# Design review: a nanobody against a Halomonadaceae STAS domain-containing protein

Target, the STAS domain-containing protein: MTTLLSMPQVSLIAQPCALAVQGDLNVNAAAELAAAGVKWLESSRLADVVLDFSGVTKASSAAISVLFEWLRACHSLGIVVTSIALSTPLERLTSLAELDALIGSPNAEA

Starting nanobody, numbered sequentially along the chain: EVQLVESGGGVVQPGGSLRLSCVASRITYRLLVMAWYRQTPGNQRDWLATIISPSAIAYADSVKGRFTVSRDNAKNTVYLQMNSLRPEDTALYYCRDEQHGYWGQGTLVTVSS

Modelled complex:
């Protein structure tokens, strides 16, 4: 395992077939973490990878943005994303957005 | 093990529209990080879109503006609305659970006059 980026609140760790985030992935860290992960993916020559956000301690749209940046990079490079692990805070963020959509009813406007 | 089932494929003229559906074989299976792909003969599967929530959606540049992914939690279904279809959109379309790596069997879309 290799530490790709170490910041006071968050770290980016490479494993043989995984890219992992540990800590608070806030807006101040997002661009640098995204770029570091993309750079690693570009040089990795991997056939497949796990995107591991299970260590992300706080829900934020910045974490989702970084996830999408890496997904785009993987797809562009032909790297198969075998799985995505989400932390409880990130899962709650997606569930709250789904609740808001349900309350507004997806059929109310269509 | 969970099976994903795509439906809604068919034959349509250029400029037409189709809506594809993807459901899990078990009603209690949550569809959190879901994606659509397509494949033409002799080629690898191309990523089209990923949905995590109604406000967290990403599209491939090739389909942005023409395709829309959505989710209906009441029906436990993910959709791909395809508009302004072109002959090059002819492919086998797959949904995928990106969290767990499960693929559907695909639904065929043919765009021809």
């Amino acid at each position: 395992m290799t530490t790709l980026l170490s910041m006071p609140q968050v770290s980016l760790i490479a494993q043989p077939c995984a890219l992992a985030v540990q800590g608070d992935l806030n807006v101040n860290a997002a661009a640098e973490l995204a770029a570091a992960g993309v750079k690693w993916l570009e040089s990795s020559r991997l056939a497949d990878v796990v995107l591991d956000f299970s260590g992300v301690t706080k829900a934020s749209s910045a974490a989702i943005s970084v996830l999408f940046e890496w997904l785009r990079a993987c797809h562009s490079l032909g790297i198969v994303v075998t799985s995505i692990a989400l932390s409880t805070p990130l899962e709650r963020l997606t569930s709250l957005a789904e609740l808001d959509a349900l309350i507004g009813s997806p059929n109310a406007e269509a | 093990e969970v099976q994903l089932v795509e439906s809604g494929g068919g034959v349509v003229q250029p400029g037409g529209s189709l809506r594809l559906s993807c459901v899990a074989s078990r009603i209690t299976y949550r569809l959190l990080v879901m994606a659509w792909y397509r494949q033409t003969p002799g080629n690898q599967r191309d990523w089209l879109a990923t949905i995590i929530s109604p406000s967290a959606i990403a599209y491939a540049d090739s389909v942005k503006g023409r395709f829309t992914v959505s989710r209906d939690n009441a029906k436990n279904t993910v959709y791909l609305q395809m508009n302004s279809l072109r002959p090059e959109d002819t492919a086998l379309y797959y949904c995928r659970d990106e969290q767990h790596g499960y693929w559907g069997q695909g639904t065929l879309v043919t765009v021809s006059s």

All structures and binding outcomes here come from computed models of the complex, not from measurement.

Variant 1. Pro54Leu changes a CDR2 proline resting against target Glu98 and Ala101, and Arg96Asn changes a CDR3 arginine hydrogen-bonded to the backbone of target Val81. Per the model, the pair probably lowers affinity sharply. No reliable complex emerges, so the starting design remains the reference. Asparagine may be too short to reach Val81, but either mutation could be responsible.

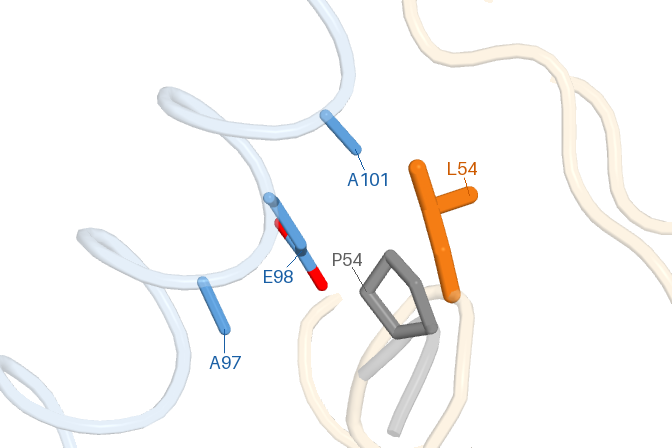
Pro54Leu near target Ala97, Glu98 and Ala101, with the old side chain gray, the new one orange and target residues blue. Only one of the repeated predictions is pictured each time, with dashes for its possible hydrogen bonds; the discussion ignores those that don't recur across predictions.

Variant 2. Tyr59Phe alters a CDR2 residue that grazes target Arg72, and Glu98Trp a CDR3 residue that pairs backbone to backbone with target Ile84. In this variant, predicted recognition of the target is much poorer. The binder cannot be placed with confidence. A bulky indole might obstruct the backbone pairing, though the lost tyrosine hydroxyl could also matter.

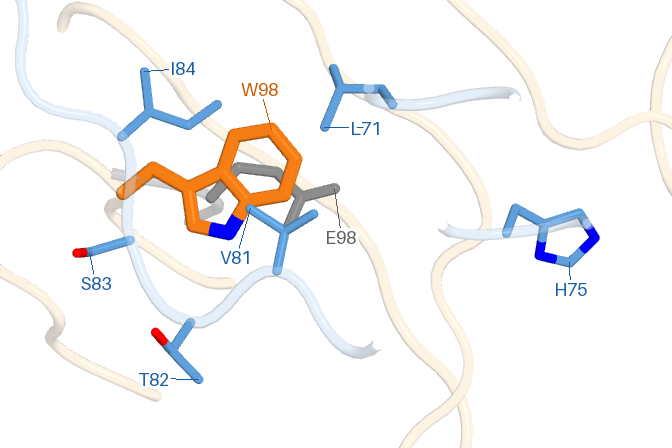
Glu98Trp with target Leu71, His75 and Val81 through Ile84.

Variant 3. Ser53Glu and Tyr59Leu replace CDR2 residues in light contact with target Ala97 and Arg72, respectively. After these mutations, the binder is predicted to bind far more loosely. Its placement is uncertain. The new carboxylate could be repelled by nearby target Glu98, or the binder may need its tyrosine.

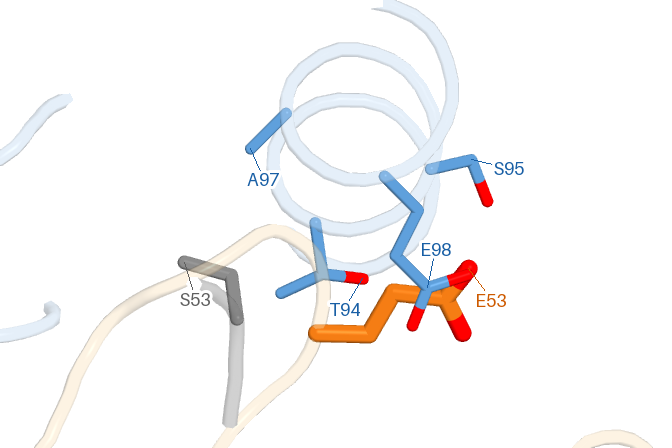
Ser53Glu, overlaid on the reference complex, near target Thr94, Ser95, Ala97 and Glu98.

Variant 4. Consider Ser53Thr with Ile57Val, at CDR2 sites that brush target Ala97 and Phe68, respectively. Relative to the reference, predicted affinity is neither raised nor lowered. Binder Thr53 settles against target Thr94, while Val57 still skims Phe68. Both conservative changes appear tolerated, but neither is kept.

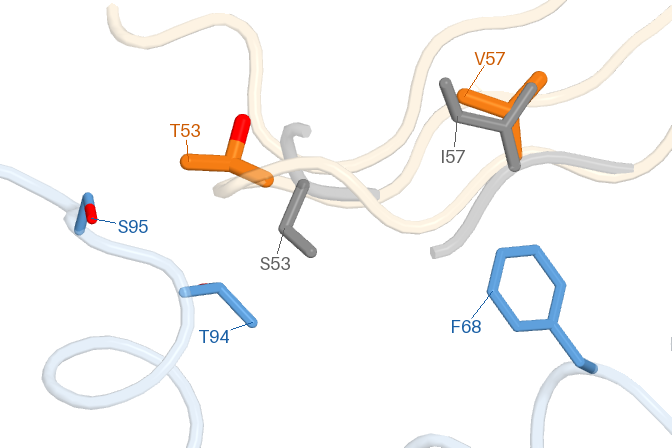
Ser53Thr and Ile57Val near target Phe68, Thr94 and Ser95, with the reference overlaid on the variant complex.

Variant 5. Ala58Leu enlarges a CDR2 side chain lying against Phe68 on a target helix. With it, modelled binding comes out much stronger than for the reference. Leu58 reaches both Phe68 and Arg72, and binder Ile52 gains target Ile64, although the salt bridge from binder Arg71 to target Glu98 disappears. Covering more of this largely nonpolar helix face probably outweighs that loss. This variant becomes the reference.

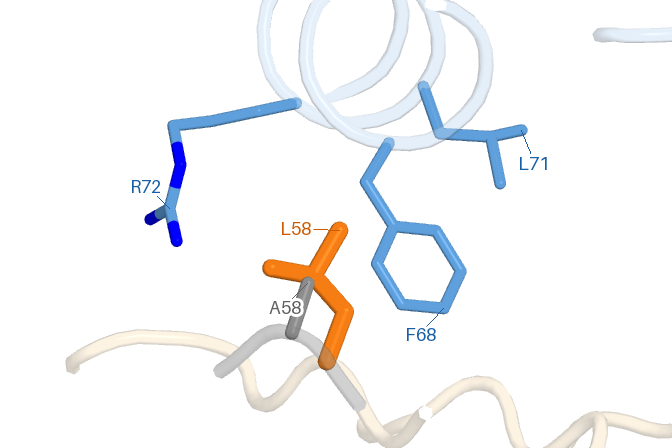
Ala58Leu beside target Phe68, Leu71 and Arg72.

Variant 6. Leu58Ser puts a small polar residue where leucine meets target Phe68 and Arg72. If tested, it is expected to come out behind the reference. Ser58 still touches Phe68 and forms a hydrogen bond to Arg72, but that bond apparently cannot replace the nonpolar surface that leucine buries. Leu58 stays.

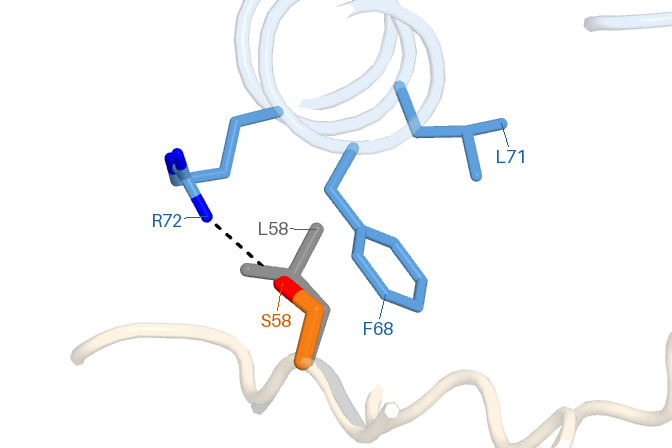
Leu58Ser beside target Phe68, Leu71 and Arg72.

Variant 7. Ile52Arg replaces a CDR2 residue nestled among target Ile64, Phe68 and Thr94, while Ile57Phe enlarges one at the edge of Phe68. Per the model, these mutations probably weaken affinity greatly. The prediction yields no dependable arrangement. Burying a charge in that mostly hydrophobic patch is a plausible cause, although Phe57 may contribute.

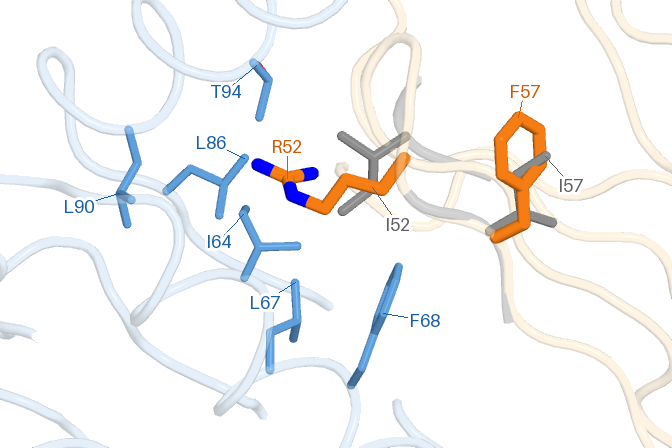
Ile52Arg and Ile57Phe, overlaid on the reference complex, near target Ile64, Leu67, Phe68 and Thr94.

Variant 8. Arg30His in CDR1 and Ile57Thr in CDR2 alter residues that only graze target Ser95 and Phe68, respectively. In this variant, modelled recognition is much poorer. Both light contacts persist, but the binder shifts, and target Thr94 gains binder Leu32 as a neighbor while losing Ile52. Contacts at the mutated sites do not explain so large a drop.

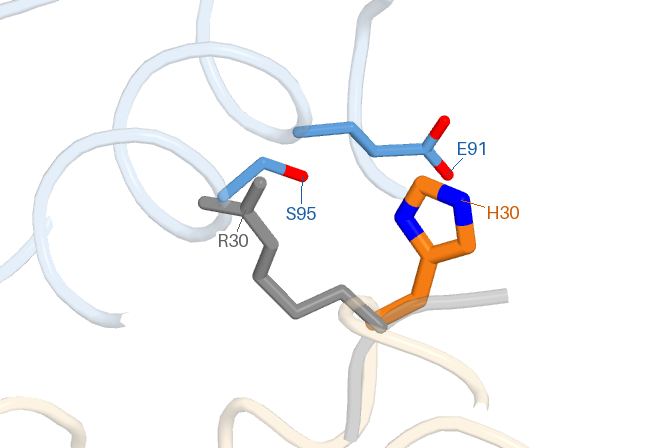
Arg30His near target Glu91 and Ser95, with the reference overlaid on the variant complex.

Variant 9. Ser53Asp changes a CDR2 serine that now has no persistent target contact, and Ala56Gly removes a methyl group resting on target Phe68. After both, the binder is expected to bind far more loosely. No trustworthy complex results. As in variant 3, an acid at binder position 53 may be unwelcome near target Glu98, but glycine could also loosen the loop.

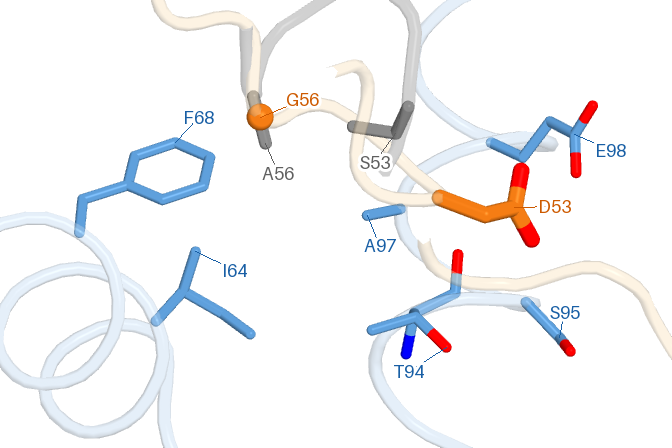
Ala56Gly and Ser53Asp, overlaid on the reference complex, near target Ile64, Phe68, Thr94 and Glu98.

Variant 10. Consider Leu32Met, at a CDR1 site against target Glu91, with Gly101Pro, at a CDR3 site just reaching target Thr82. Predicted affinity is essentially unchanged. Met32 adds target Thr94, Pro101 meets Ser83, and binder Arg30 leans on Ser95, but binder Gln99 loses its backbone hydrogen bond to target Ile84. The gains and the loss may cancel, and the reference stands.

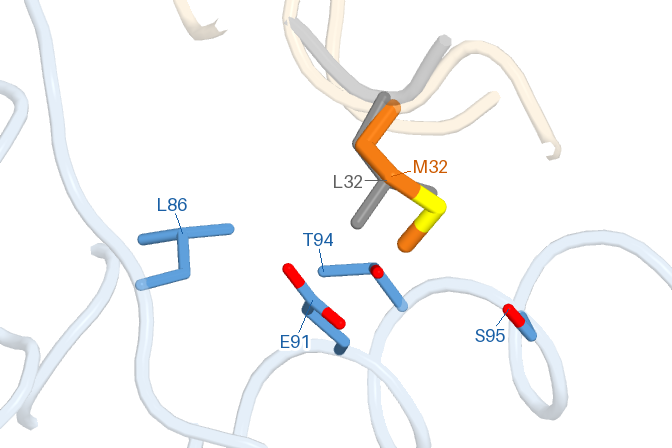
Leu32Met among target Leu86, Glu91, Thr94 and Ser95.

Variant 11. Ala56Phe places an aromatic ring in CDR2 where alanine contacts target Phe68. With it, computed binding comes out much weaker than for the reference. Phe56 touches target Ile64 and Phe68, and binder Trp47 regains a hydrogen bond to target His75. However, binder Ile52 loses Ile64, and binder Gln99 loses both its backbone bond to Ile84 and its contact with Leu86. The ring probably makes room for itself at the expense of better interactions.

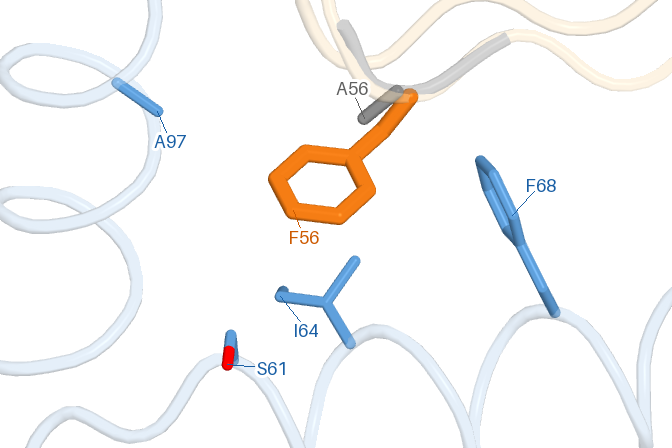
Ala56Phe near target Ser61, Ile64, Phe68 and Ala97.

Variant 12. Ser53Gly and Ile57Thr alter CDR2, where the serine has no lasting target partner and the isoleucine skims target Phe68. If tested, this variant is predicted to fall far behind the reference. The binder shifts, with Gly53 brushing target Thr94 and Thr57 still at the edge of Phe68. Variant 8 also carries Thr57 and also shifts, so a nonpolar residue here may help shape the loop, though Ile57Thr is never tested alone.

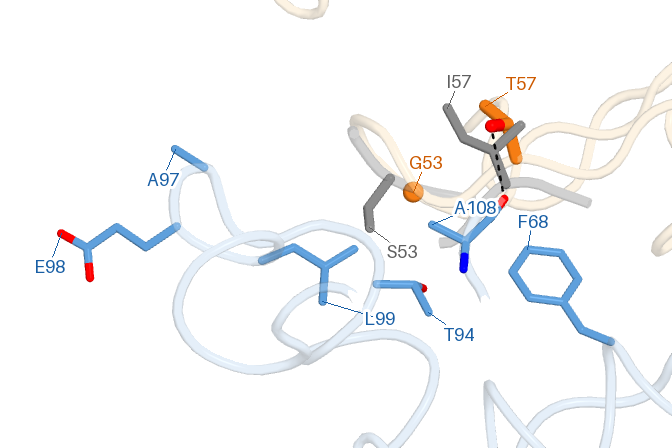
Ser53Gly and Ile57Thr near target Phe68, Thr94, Ala97 and Glu98.

Variant 13. Leu32Asn makes the CDR1 residue against target Glu91 polar, and Pro54Val replaces a CDR2 proline that no longer holds a steady target contact. Per the model, the pair probably boosts affinity. Asn32 hydrogen-bonds to target Thr94 and the Glu91 backbone and lies against Thr94 and Ser95, while Val54 finds no regular partner. Binder Ile52 trades Thr94 for target Leu67 and Leu71, Trp47 bonds to His75, and Ala56 leaves Phe68. The amide seems well matched to its polar surroundings. Both mutations enter the reference.

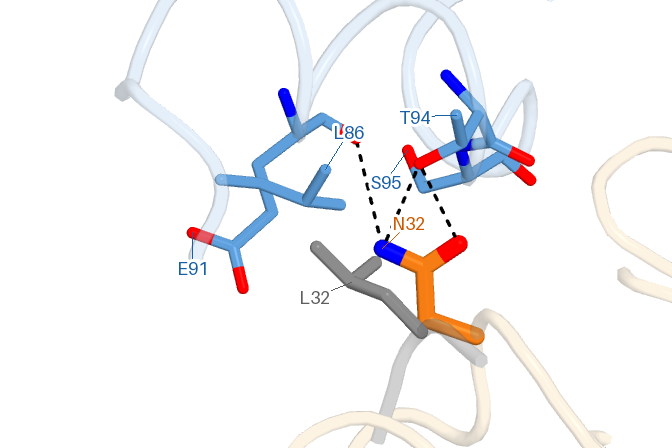
Leu32Asn among target Leu86, Glu91, Thr94 and Ser95.

Variant 14. Asn32Leu, with Val54 retained, exchanges the amide bonded to target Glu91 and Thr94 for the original leucine. In this variant, predicted recognition is poorer. Leu32 merely rests against Glu91. Binder Ile52 and Leu58 lose target Leu71, and binder Arg71 loses a hydrogen bond to the Thr94 backbone, despite CDR2 picking up contacts with target Phe68, Thr94 and Glu98. This reversal isolates a benefit of Asn32, whose hydrogen bonds probably help seat the whole binder. Asn32 stays.

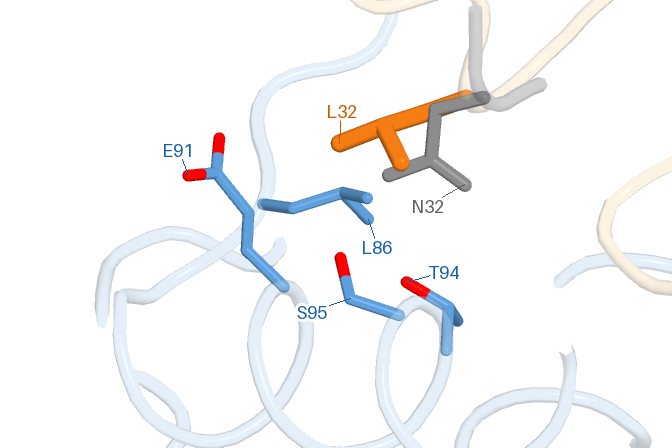
Asn32Leu among target Leu86, Glu91, Thr94 and Ser95.

Variant 15. Val33Ile lengthens a CDR1 residue just reaching Ile84 and Leu86 on a target strand, and Ser53Thr adds a methyl group to a CDR2 residue grazing target Thr94. After these mutations, the binder is predicted to bind more tightly. Ile33 now fits against Ile84, Leu86 and Thr94, and Thr53 against Ile64 and Thr94. Each added carbon plausibly fills a gap beside hydrophobic target residues, but their contributions cannot be separated. Both are carried into the reference.

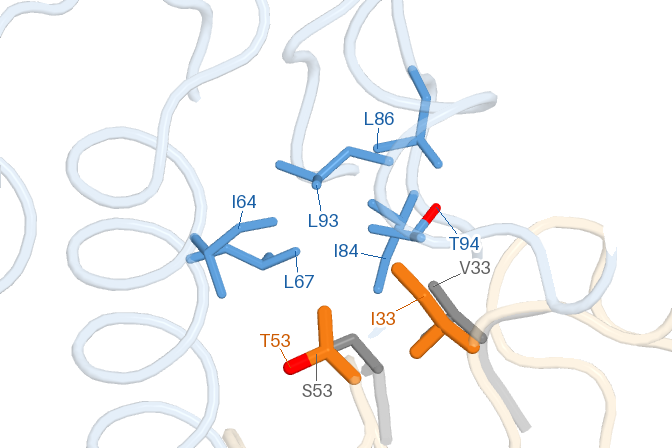
Val33Ile and Ser53Thr among target Ile64, Ile84, Leu86 and Thr94.

Variant 16. Consider Arg30Gln, which removes a CDR1 charge that has no consistent target contact. Relative to the reference, expected affinity is neither raised nor lowered. Gln30 only brushes target Ser95, suggesting that the arginine's charge contributes little here. The mutation is not kept.

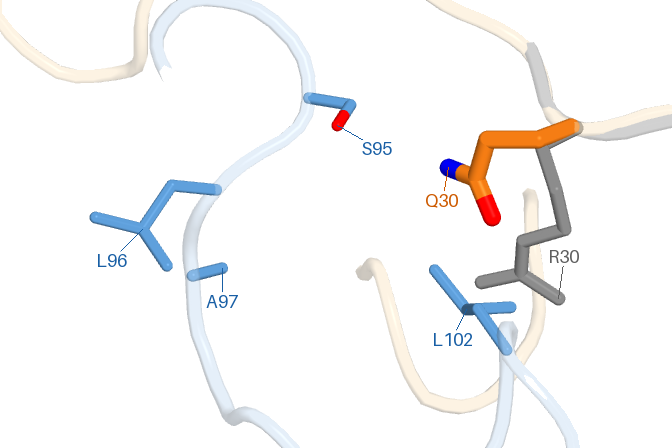
Arg30Gln near target Ser95, Leu96, Ala97 and Leu102.

Variant 17. Leu58Ser is applied to the current reference, whose leucine spans target Phe68, Leu71 and Arg72. With it, modelled binding comes out much weaker. Ser58 retains only Phe68, without the Arg72 hydrogen bond of variant 6. Binder Ala56 returns to Phe68, but Thr53 loses target Ile64 and Gln99 loses Leu86. Leu58 thus appears to support contacts well beyond its own.

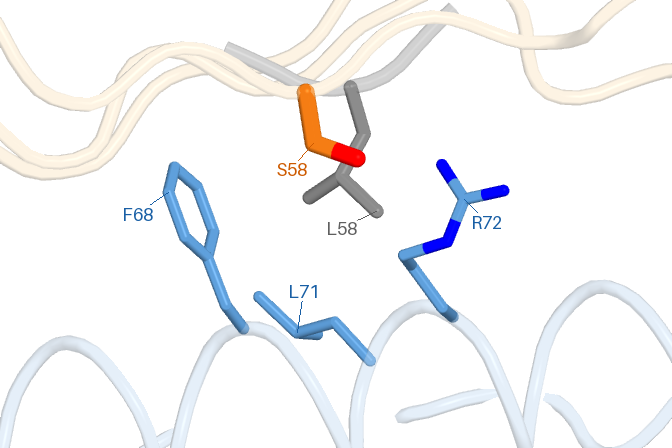
Leu58Ser beside target Phe68, Leu71 and Arg72.

Variant 18. Ile33Ser replaces the CDR1 side chain set against target Ile84, Leu86 and Thr94, and Val54Leu enlarges a CDR2 residue without a stable target partner. If tested, the pair is expected to land far behind the reference. The model finds no convincing placement. Serine would probably leave the strand's hydrophobic side chains uncovered, but Leu54, also present in variant 1, may share the blame.

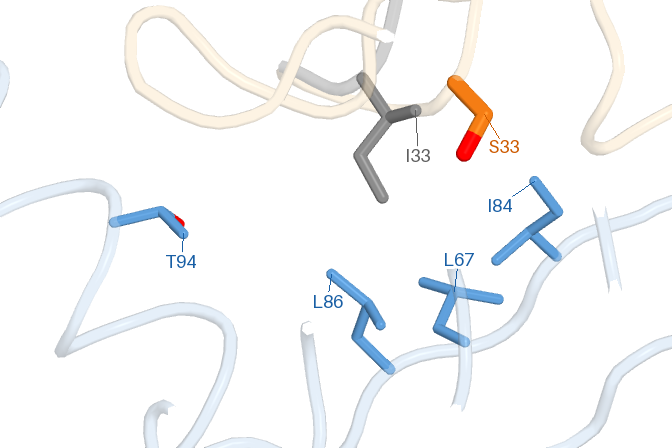
Ile33Ser near target Leu67, Ile84, Leu86 and Thr94.

Variant 19. Asn32Met replaces the CDR1 amide that bonds to target Thr94 and touches Ser95, while Leu58Val shortens the CDR2 residue across target Phe68, Leu71 and Arg72. Per the model, the pair probably lowers affinity steeply. The binder shifts, leaving Met32 against Glu91 and Thr94 without a hydrogen bond, and Val58 against Phe68 alone. Binder Ile52, Thr53 and Arg71 lose their links to target Leu71, Ile64 and Thr94, respectively. New contacts elsewhere, including hydrogen bonds to target Ser95 and Glu98, apparently do not compensate. Variants 6, 14 and 17 suggest that both mutations could be costly.

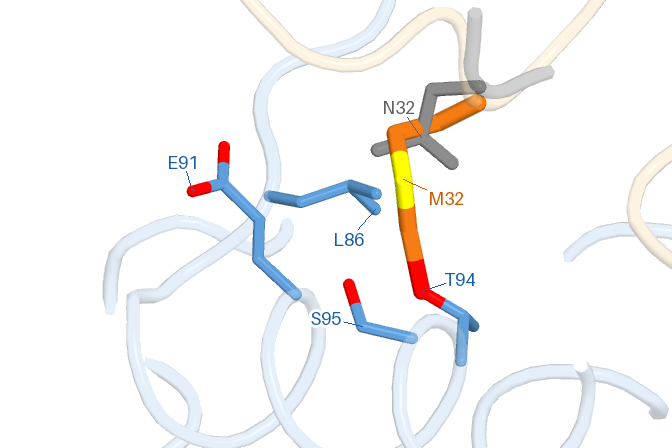
Asn32Met among target Leu86, Glu91, Thr94 and Ser95.

The best design overall is variant 15, carrying Leu32Asn, Val33Ile, Ser53Thr, Pro54Val and Ala58Leu. Its interface is modelled with confidence, and it is predicted to bind much better than the starting nanobody.

Final sequence: EVQLVESGGGVVQPGGSLRLSCVASRITYRLNIMAWYRQTPGNQRDWLATIITVSAILYADSVKGRFTVSRDNAKNTVYLQMNSLRPEDTALYYCRDEQHGYWGQGTLVTVSS

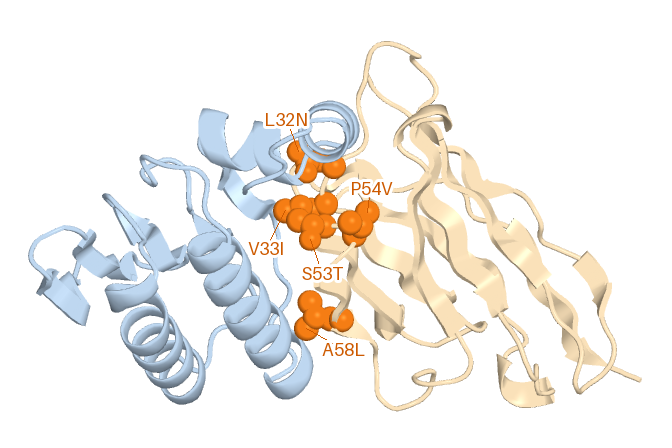
The final complex, with the target pale blue, the binder pale orange and side chains that differ from the start as orange spheres.

The predictions favor closely fitted aliphatic side chains over the target's hydrophobic surface. On the helix bearing Ile64, Leu67, Phe68 and Leu71, binder Ile52 and Leu58 provide the cover, with Leu58 the best-supported choice. Binder Ile33 meets target Ile84 and Leu86, and Thr53 bridges Ile64 and Thr94. Around target Thr94 and Ser95, the preference is for a short hydrogen-bonding side chain, Asn32.

Other polar contacts look worth preserving, although none is tested in isolation. Binder Glu98 and Gln99 pair with the backbone of target Ile84, and Arg96 bonds to the backbone of Val81 and Thr82. From the framework, Trp47 engages target His75, while Arg71 and Asn73 reach the backbone of target Thr94 and Leu96.

In the binder, the predictions argue most directly against serine at 58, phenylalanine at 56 and a return to leucine at 32. Paired mutations also cast doubt on arginine at 52, acids or glycine at 53, serine at 33, leucine at 54, threonine at 57 and changes to Tyr59, Arg96 or Glu98. A new contact is favored only when the rest of the interface stays well seated.